# Minibinder design against a cyanobacterial RNA-binding protein

The target is an RNA-binding protein from Cyanobacteriota, possibly a single domain of it.

Target sequence: MVVEAAQTWLTELLARMGMGTGVKVLPHTPDIWLEIDSVDLSPLQVTALLGEDGATLDAIQHLLNATIAVQFPDSPPAFSVELNGYRARRQAELEVLTQQAIAQVRSTGEPYSLENLSAADRRLVHLWVSEAADLETFSTGKEPHRILVIQPASLSP

Starting binder: PEEEVLKVFAAVFEGGFSPEVEEEALRLIEEFLREARDDDRDRRLALAVLRLFGAIREIRREMERS

The two are predicted to dock like this:
Amino acid sequence: MVVEAAQTWLTELLARMGMGTGVKVLPHTPDIWLEIDSVDLSPLQVTALLGEDGATLDAIQHLLNATIAVQFPDSPPAFSVELNGYRARRQAELEVLTQQAIAQVRSTGEPYSLENLSAADRRLVHLWVSEAADLETFSTGKEPHRILVIQPASLSP
Amino acid sequence: PEEEVLKVFAAVFEGGFSPEVEEEALRLIEEFLREARDDDRDRRLALAVLRLFGAIREIRREMERS
């Protein structure tokens, strides 16, 4: 029901953008992934759907999740929108960056700032760091200069 | 607030992304952004709508050139 609604919403959006392509559901945790089939998309169409640094794909994902939350208010699953492996590659890069930051904070005891992250990136880093009881995160500043700070939990007031 | 942004987007979606509907929707979203407070979830949603409209315009322009 909710997954079909999300799949349909994304498929219809793509069709109205002039792209009659399919959407596959890939079970993942914690998010369910919706993968846009790219086999019949031109390189220009793929580039346009991704946008600069994946910003268009992130916008599509945000709109999808906002629409689903209104339609299914009973704790719907979160969805990630994937195209051409972009999301998977970005997550892998972000995991490495996060582990390096965690290691540095644990080693030095000093806060470490991650810059040049999208809102989607900062959400993932926050979720990953939240699993460590000795660390905390917060975001500060405004877009496009909003940063995420990782620090020892003992520094929090 | 969030529902109002989504209603504007839904109207463009149902209208097939015609330029007239898009232009009115962009005006409403920009006015919403001028009135919204910083760090609002609705501000993030409105910015996502604006980005998507920009991408649609770019795709249509490129397809017309083909």

All structures and binding outcomes here are computed predictions, not assay measurements.

## Round 1: F13D/F17D

Binder F13 lay against target E12, L13 and R16, and binder F17 against L13 and R16. With both replaced by aspartate, predicted affinity fell and the starting design remained the baseline. The model could not place the variant reliably. Pairing with target R16 was conceivable, but short, charged side chains probably could not cover target L13.

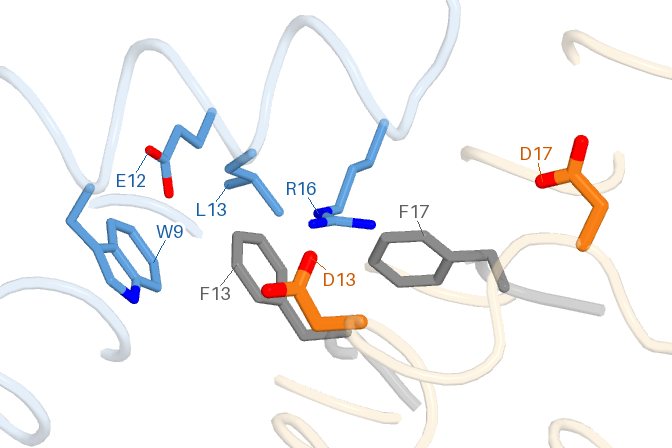
F13D/F17D near target W9, E12, L13 and R16, with old side chains gray, new ones orange and target residues blue. Throughout, dashed lines are the polar contacts of just the one model drawn; the text goes by what most predictions agree on, which may be fewer bonds.

## Round 2: L6F

L6, on the binder's first helix, touched target A66. Phenylalanine brought a predicted loss and was dropped. No dependable binding mode emerged, perhaps because the rigid ring fitted poorly against the target helix.

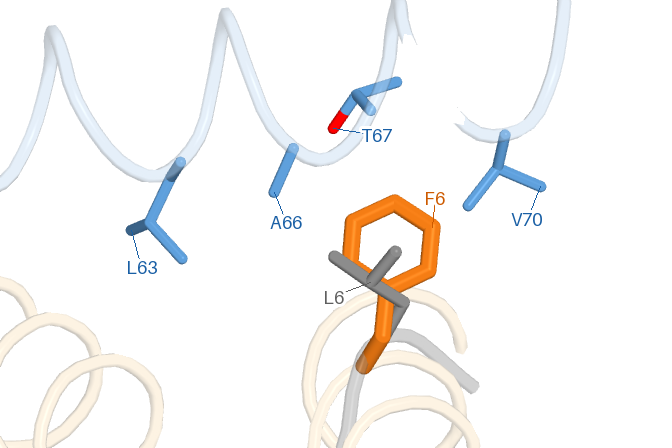
L6F beside target L63, A66, T67 and V70.

## Round 3: E2K/L6A/A48V

Binder E2 grazed target A66, binder L6 rested on it, and binder A48, in helix 3, met target A59 and H62. The variant was less likely to bind, by the model, and was discarded. Its placement was uncertain. Lost packing at position 6 or crowding at 48 could have been responsible.

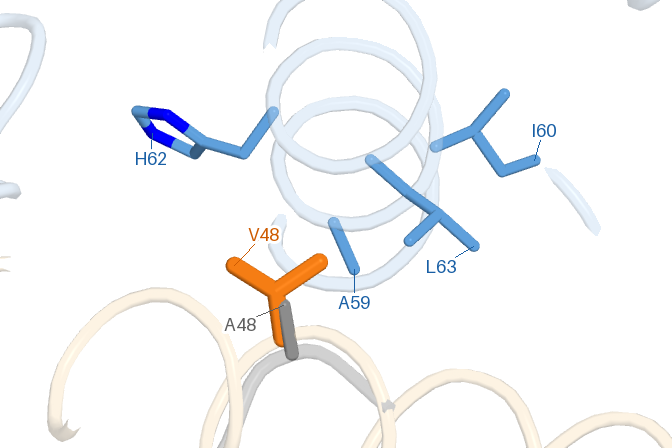
A48V beside target A59, I60, H62 and L63.

## Round 4: A55K

Binder A55, in helix 3, sat against target T56. Predicted affinity fell with lysine, so alanine stayed. The complex could not be modelled with confidence, and the site may have been too tight for a long, charged side chain.

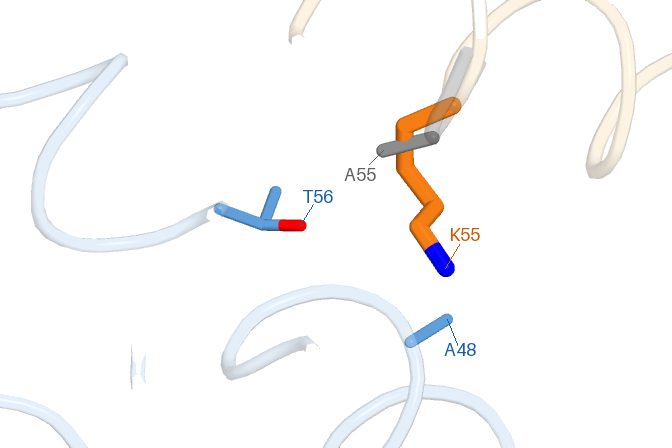
A55K near target A48 and T56.

## Round 5: E2L/E14L/E62Q

Binder E2 and E14 brushed target A66 and R16, respectively, while binder E62 leaned on target L44. Predicted affinity held about level, and the baseline stood. Binder L2 had no lasting contact, L14 still skimmed target R16, and Q62 only grazed target L44. These glutamates appeared peripheral.

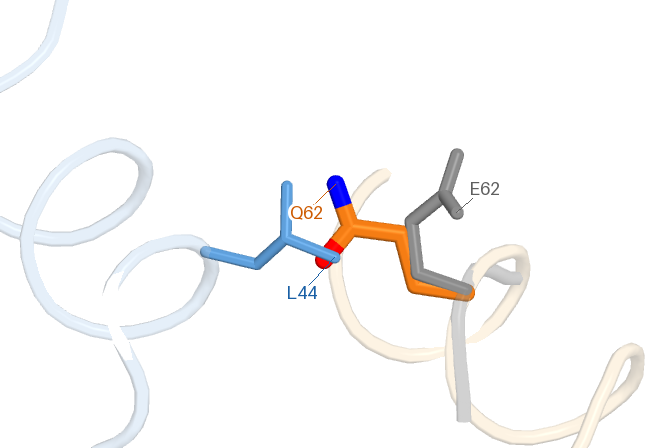
E62Q beside target L44.

## Round 6: F13Y

Binder F13, in helix 1, covered target E12, L13 and R16 and made a backbone hydrogen bond with R16. Tyrosine produced a large predicted gain and became the baseline.

Binder Y13 kept the contacts with target L13 and R16, traded E12 for W9, and hydrogen-bonded to the W9 backbone. Binder A48 reached target L63, while binder D38 lost its salt bridge to target K142 and binder L45 left target A66. The hydroxyl may have helped seat this particular design without sacrificing the ring, though the contacts alone did not explain the size of the gain.

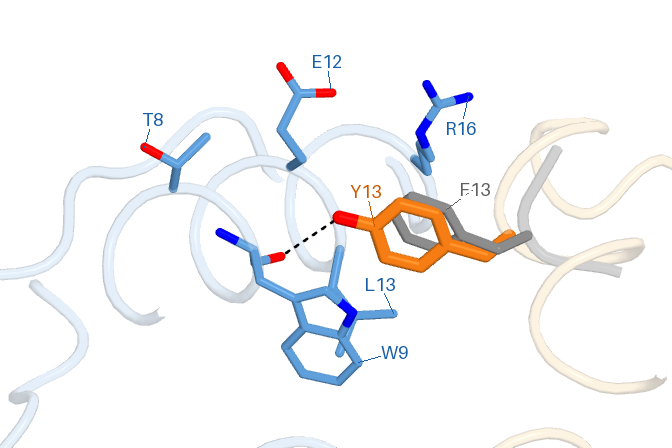
F13Y among target T8, W9, E12, L13 and R16.

## Round 7: F9L/E62K

Binder F9, in helix 1, nestled against target W9 and L63, and binder E62 against target L44. Predicted affinity fell sharply, and neither replacement was kept. The model found no convincing arrangement. Removing a ring from a hydrophobic patch was a plausible cause, although this round could not separate it from the charge reversal.

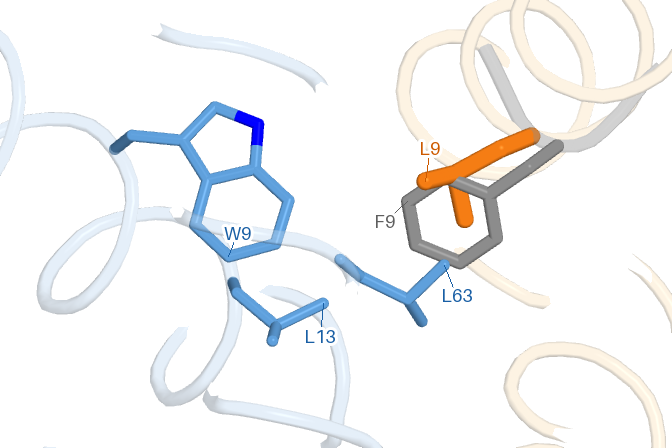
F9L beside target W9, L13 and L63.

## Round 8: A48S/R51Q

In helix 3, binder A48 touched target A59 and L63, and binder R51 lay along target A55, T56 and A59. The pair gave a predicted gain and entered the baseline. Binder S48 met target A59 and hydrogen-bonded to H62, while binder Q51 stayed against target A55 and A59 and hydrogen-bonded to T56. Neutral polar groups seemed to suit these partners, but either replacement could have supplied the benefit.

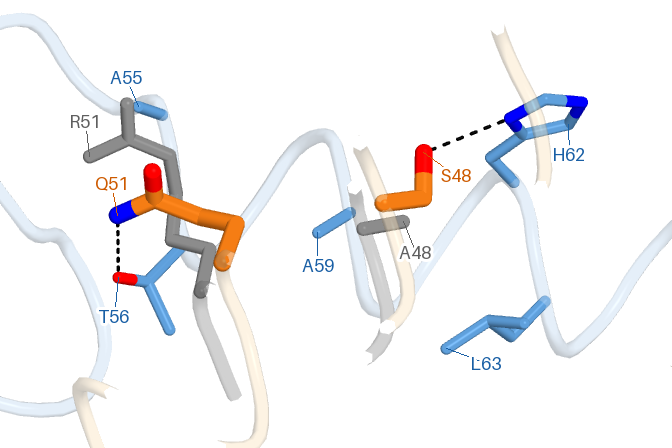
A48S/R51Q near target A55, T56, A59, H62 and L63.

## Round 9: A55S

The methyl group of binder A55 rested on target T56. Serine left predicted affinity essentially unchanged and was not adopted. It added a hydrogen bond to target T56, and binder L45 regained target A66. A small side chain apparently fitted, but the bond may only have repaid the cost of displacing water.

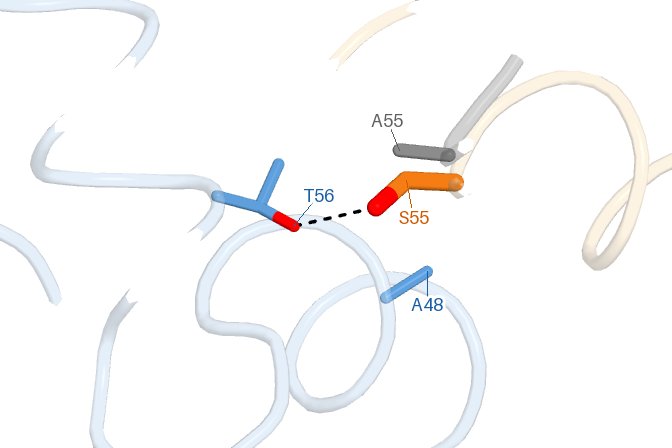
A55S near target A48 and T56.

## Round 10: R44A/E62A

Binder R44 contacted target H62, and binder E62 contacted target L44. Trimming both made no clear difference to the prediction, so the baseline stayed. Binder A44 scarcely reached target H62, A62 still touched target L44, and L45 picked up target A66. Neither long side chain seemed essential.

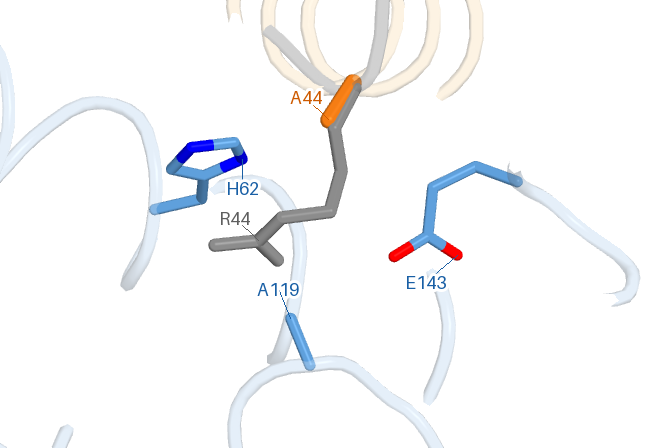
R44A near target H62, A119 and E143.

## Round 11: F9W/S48V

Binder F9 packed against target W9 and L63, while binder S48 touched target A59 and hydrogen-bonded to H62. The result was a large predicted loss, and the variant was set aside.

The new tryptophan met target L13 and L63 but not target W9. Valine stayed against target A59 and H62 without the hydrogen bond. Binder Y13 lost its packing on target W9, F17 left target L13, and E14 lost a backbone bond to target R16, although the D38 salt bridge to target K142 returned. The larger ring may have displaced helix 1, but valine could also have contributed.

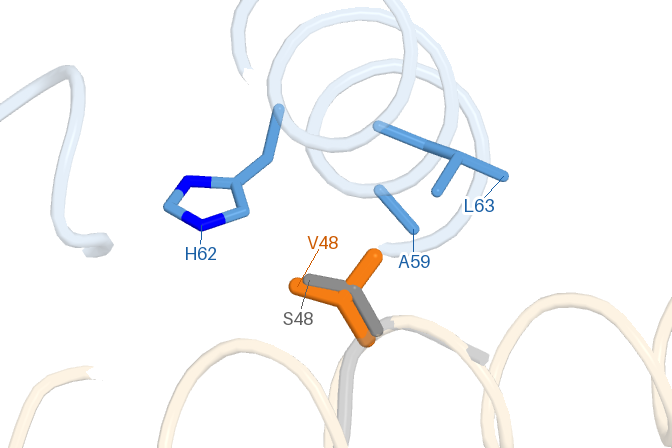
S48V beside target A59, H62 and L63.

## Round 12: E3R/G15S/I56V

Binder E3 and G15 had no persistent target contacts, and binder I56, in helix 3, touched target M17. Predicted affinity rose, and all three replacements were carried forward. Binder R3 and S15 remained clear of the target, and V56 still met target M17, so the contacts offered no explanation.

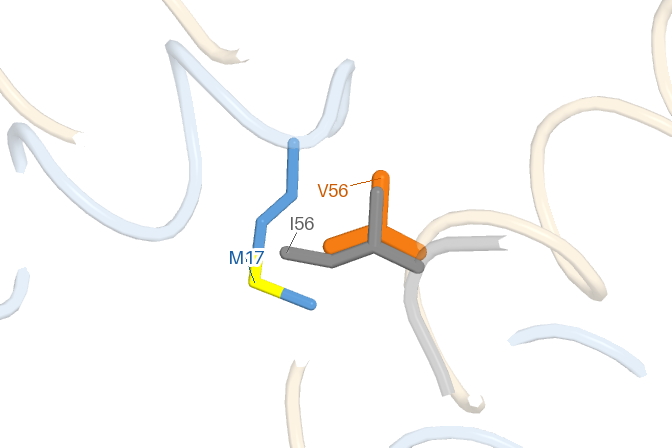
I56V beside target M17.

## Round 13: F17Q/L52F

Binder F17, in a loop, covered target L13, R16 and M17. Binder L52, in helix 3, sat among target L13, M17, I60 and L63. By the model, this variant was less likely to bind, and it was not retained.

Binder Q17 kept only target R16, whereas F52 preserved leucine's partners. Binder L45 and V49 both lost target L63, and E14 lost its backbone bond to target R16. Reduced hydrophobic cover at 17, excess bulk at 52, or both may have been responsible.

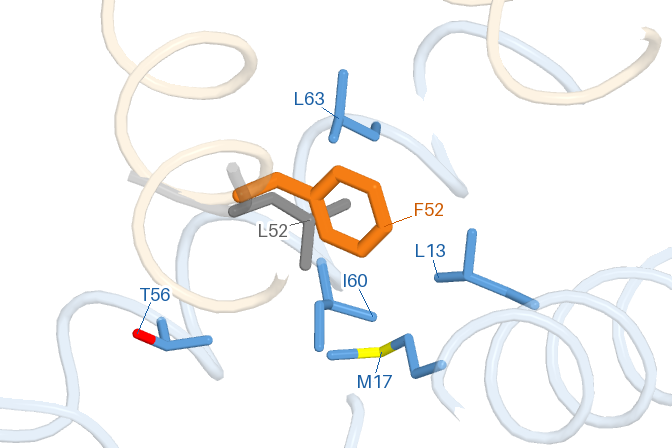
L52F among target L13, M17, T56, I60 and L63.

## Round 14: Q51R

Binder Q51 lay along target A55, T56 and A59, hydrogen-bonding to T56. Restoring arginine left predicted affinity about the same, and glutamine stayed. Arginine kept the packing without the bond, and binder F17 slipped off target M17. The bond thus seemed dispensable, pointing tentatively to binder S48 as the useful replacement in round 8.

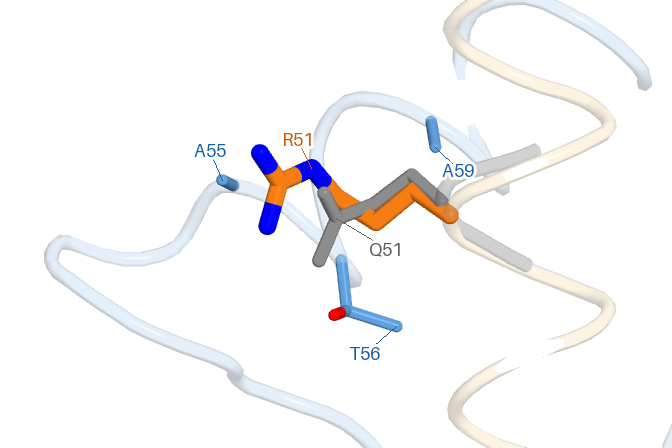
Q51R beside target A55, T56 and A59.

## Round 15: R3Q/F17R/E58R

Binder R3 had no stable contact, F17 covered target L13, R16 and M17, and E58 brushed target A48. Predicted affinity fell steeply, leaving the baseline in place.

Binder Q3 and R58 made no lasting contacts. Binder R17 touched target R16 and hydrogen-bonded to its backbone but abandoned L13 and M17, and binder E14 lost its backbone bond to R16. Lost hydrophobic cover and neighboring positive charges were plausible causes, though the arginine at 17 was not tested alone.

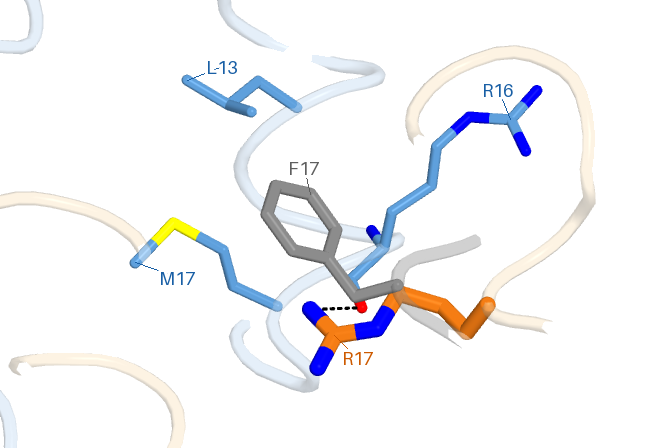
F17R beside target L13, R16 and M17.

## Round 16: Y13F

Binder Y13 packed against target W9, L13 and R16, with hydrogen bonds involving the W9 backbone and R16. Returning to phenylalanine was neutral in the prediction, and tyrosine was kept. The bond to target W9 vanished, but the packing survived and extended to E12. Despite round 6, the hydroxyl seemed unnecessary here, perhaps because later replacements supported the same fit.

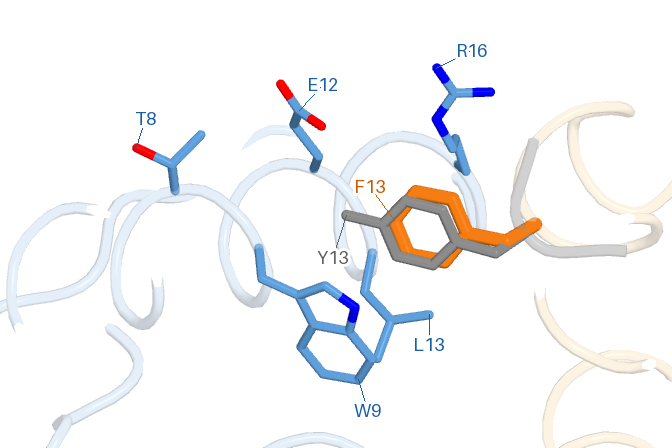
Y13F among target T8, W9, E12, L13 and R16.

## Round 17: E62K

Binder E62, late in helix 3, rested on target L44. With lysine, predicted affinity hardly moved, and the baseline was unchanged. Lysine only skimmed target L44, while binder R44 gained target A119. This tolerance suggested that F9L had driven the predicted loss in round 7.

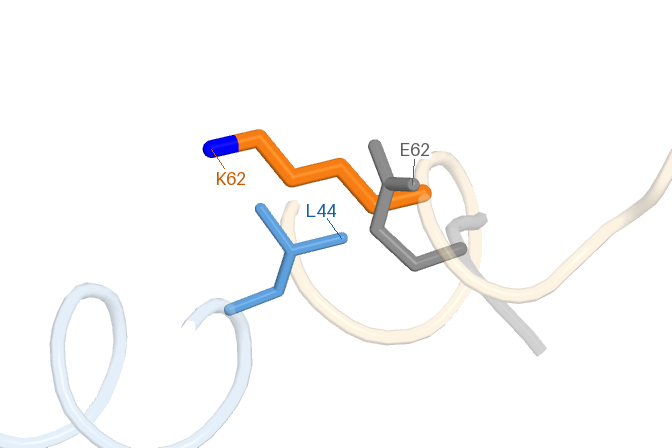
E62K beside target L44.

## The final design and what the target favors

The best design came from round 12 and carried E3R/F13Y/G15S/A48S/R51Q/I56V. Its predicted affinity was far above that of the start, and its interface was modelled with confidence.

Final binder: PEREVLKVFAAVYESGFSPEVEEEALRLIEEFLREARDDDRDRRLALSVLQLFGAVREIRREMERS

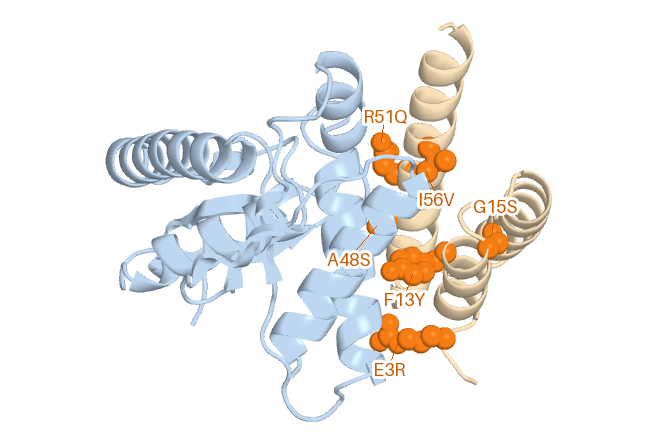
The final complex, with the target pale blue, the binder pale orange and side chains that differ from the start as orange spheres.

The predictions favored hydrophobic cover over target W9, L13, M17, I60 and L63. The binder supplied it with phenylalanine at 9 and 17, an aromatic ring at 13, and leucine at 52, supported by L6, L45, V49 and V56. Tyrosine was the safer ring at 13, giving a large predicted gain early and matching phenylalanine later.

Small side chains were favored at binder 48, where serine could bond to target H62, and at binder 55, facing target T56. Binder 51 accepted glutamine or arginine, 44 tolerated alanine, and 62 was permissive.

The predictions argued against phenylalanine at binder 6 and lysine at 55. On evidence from combined replacements only, they also discouraged resizing binder F9, shrinking L6, enlarging L52, placing valine at 48, and putting aspartate at 13 or polar and charged side chains at 17.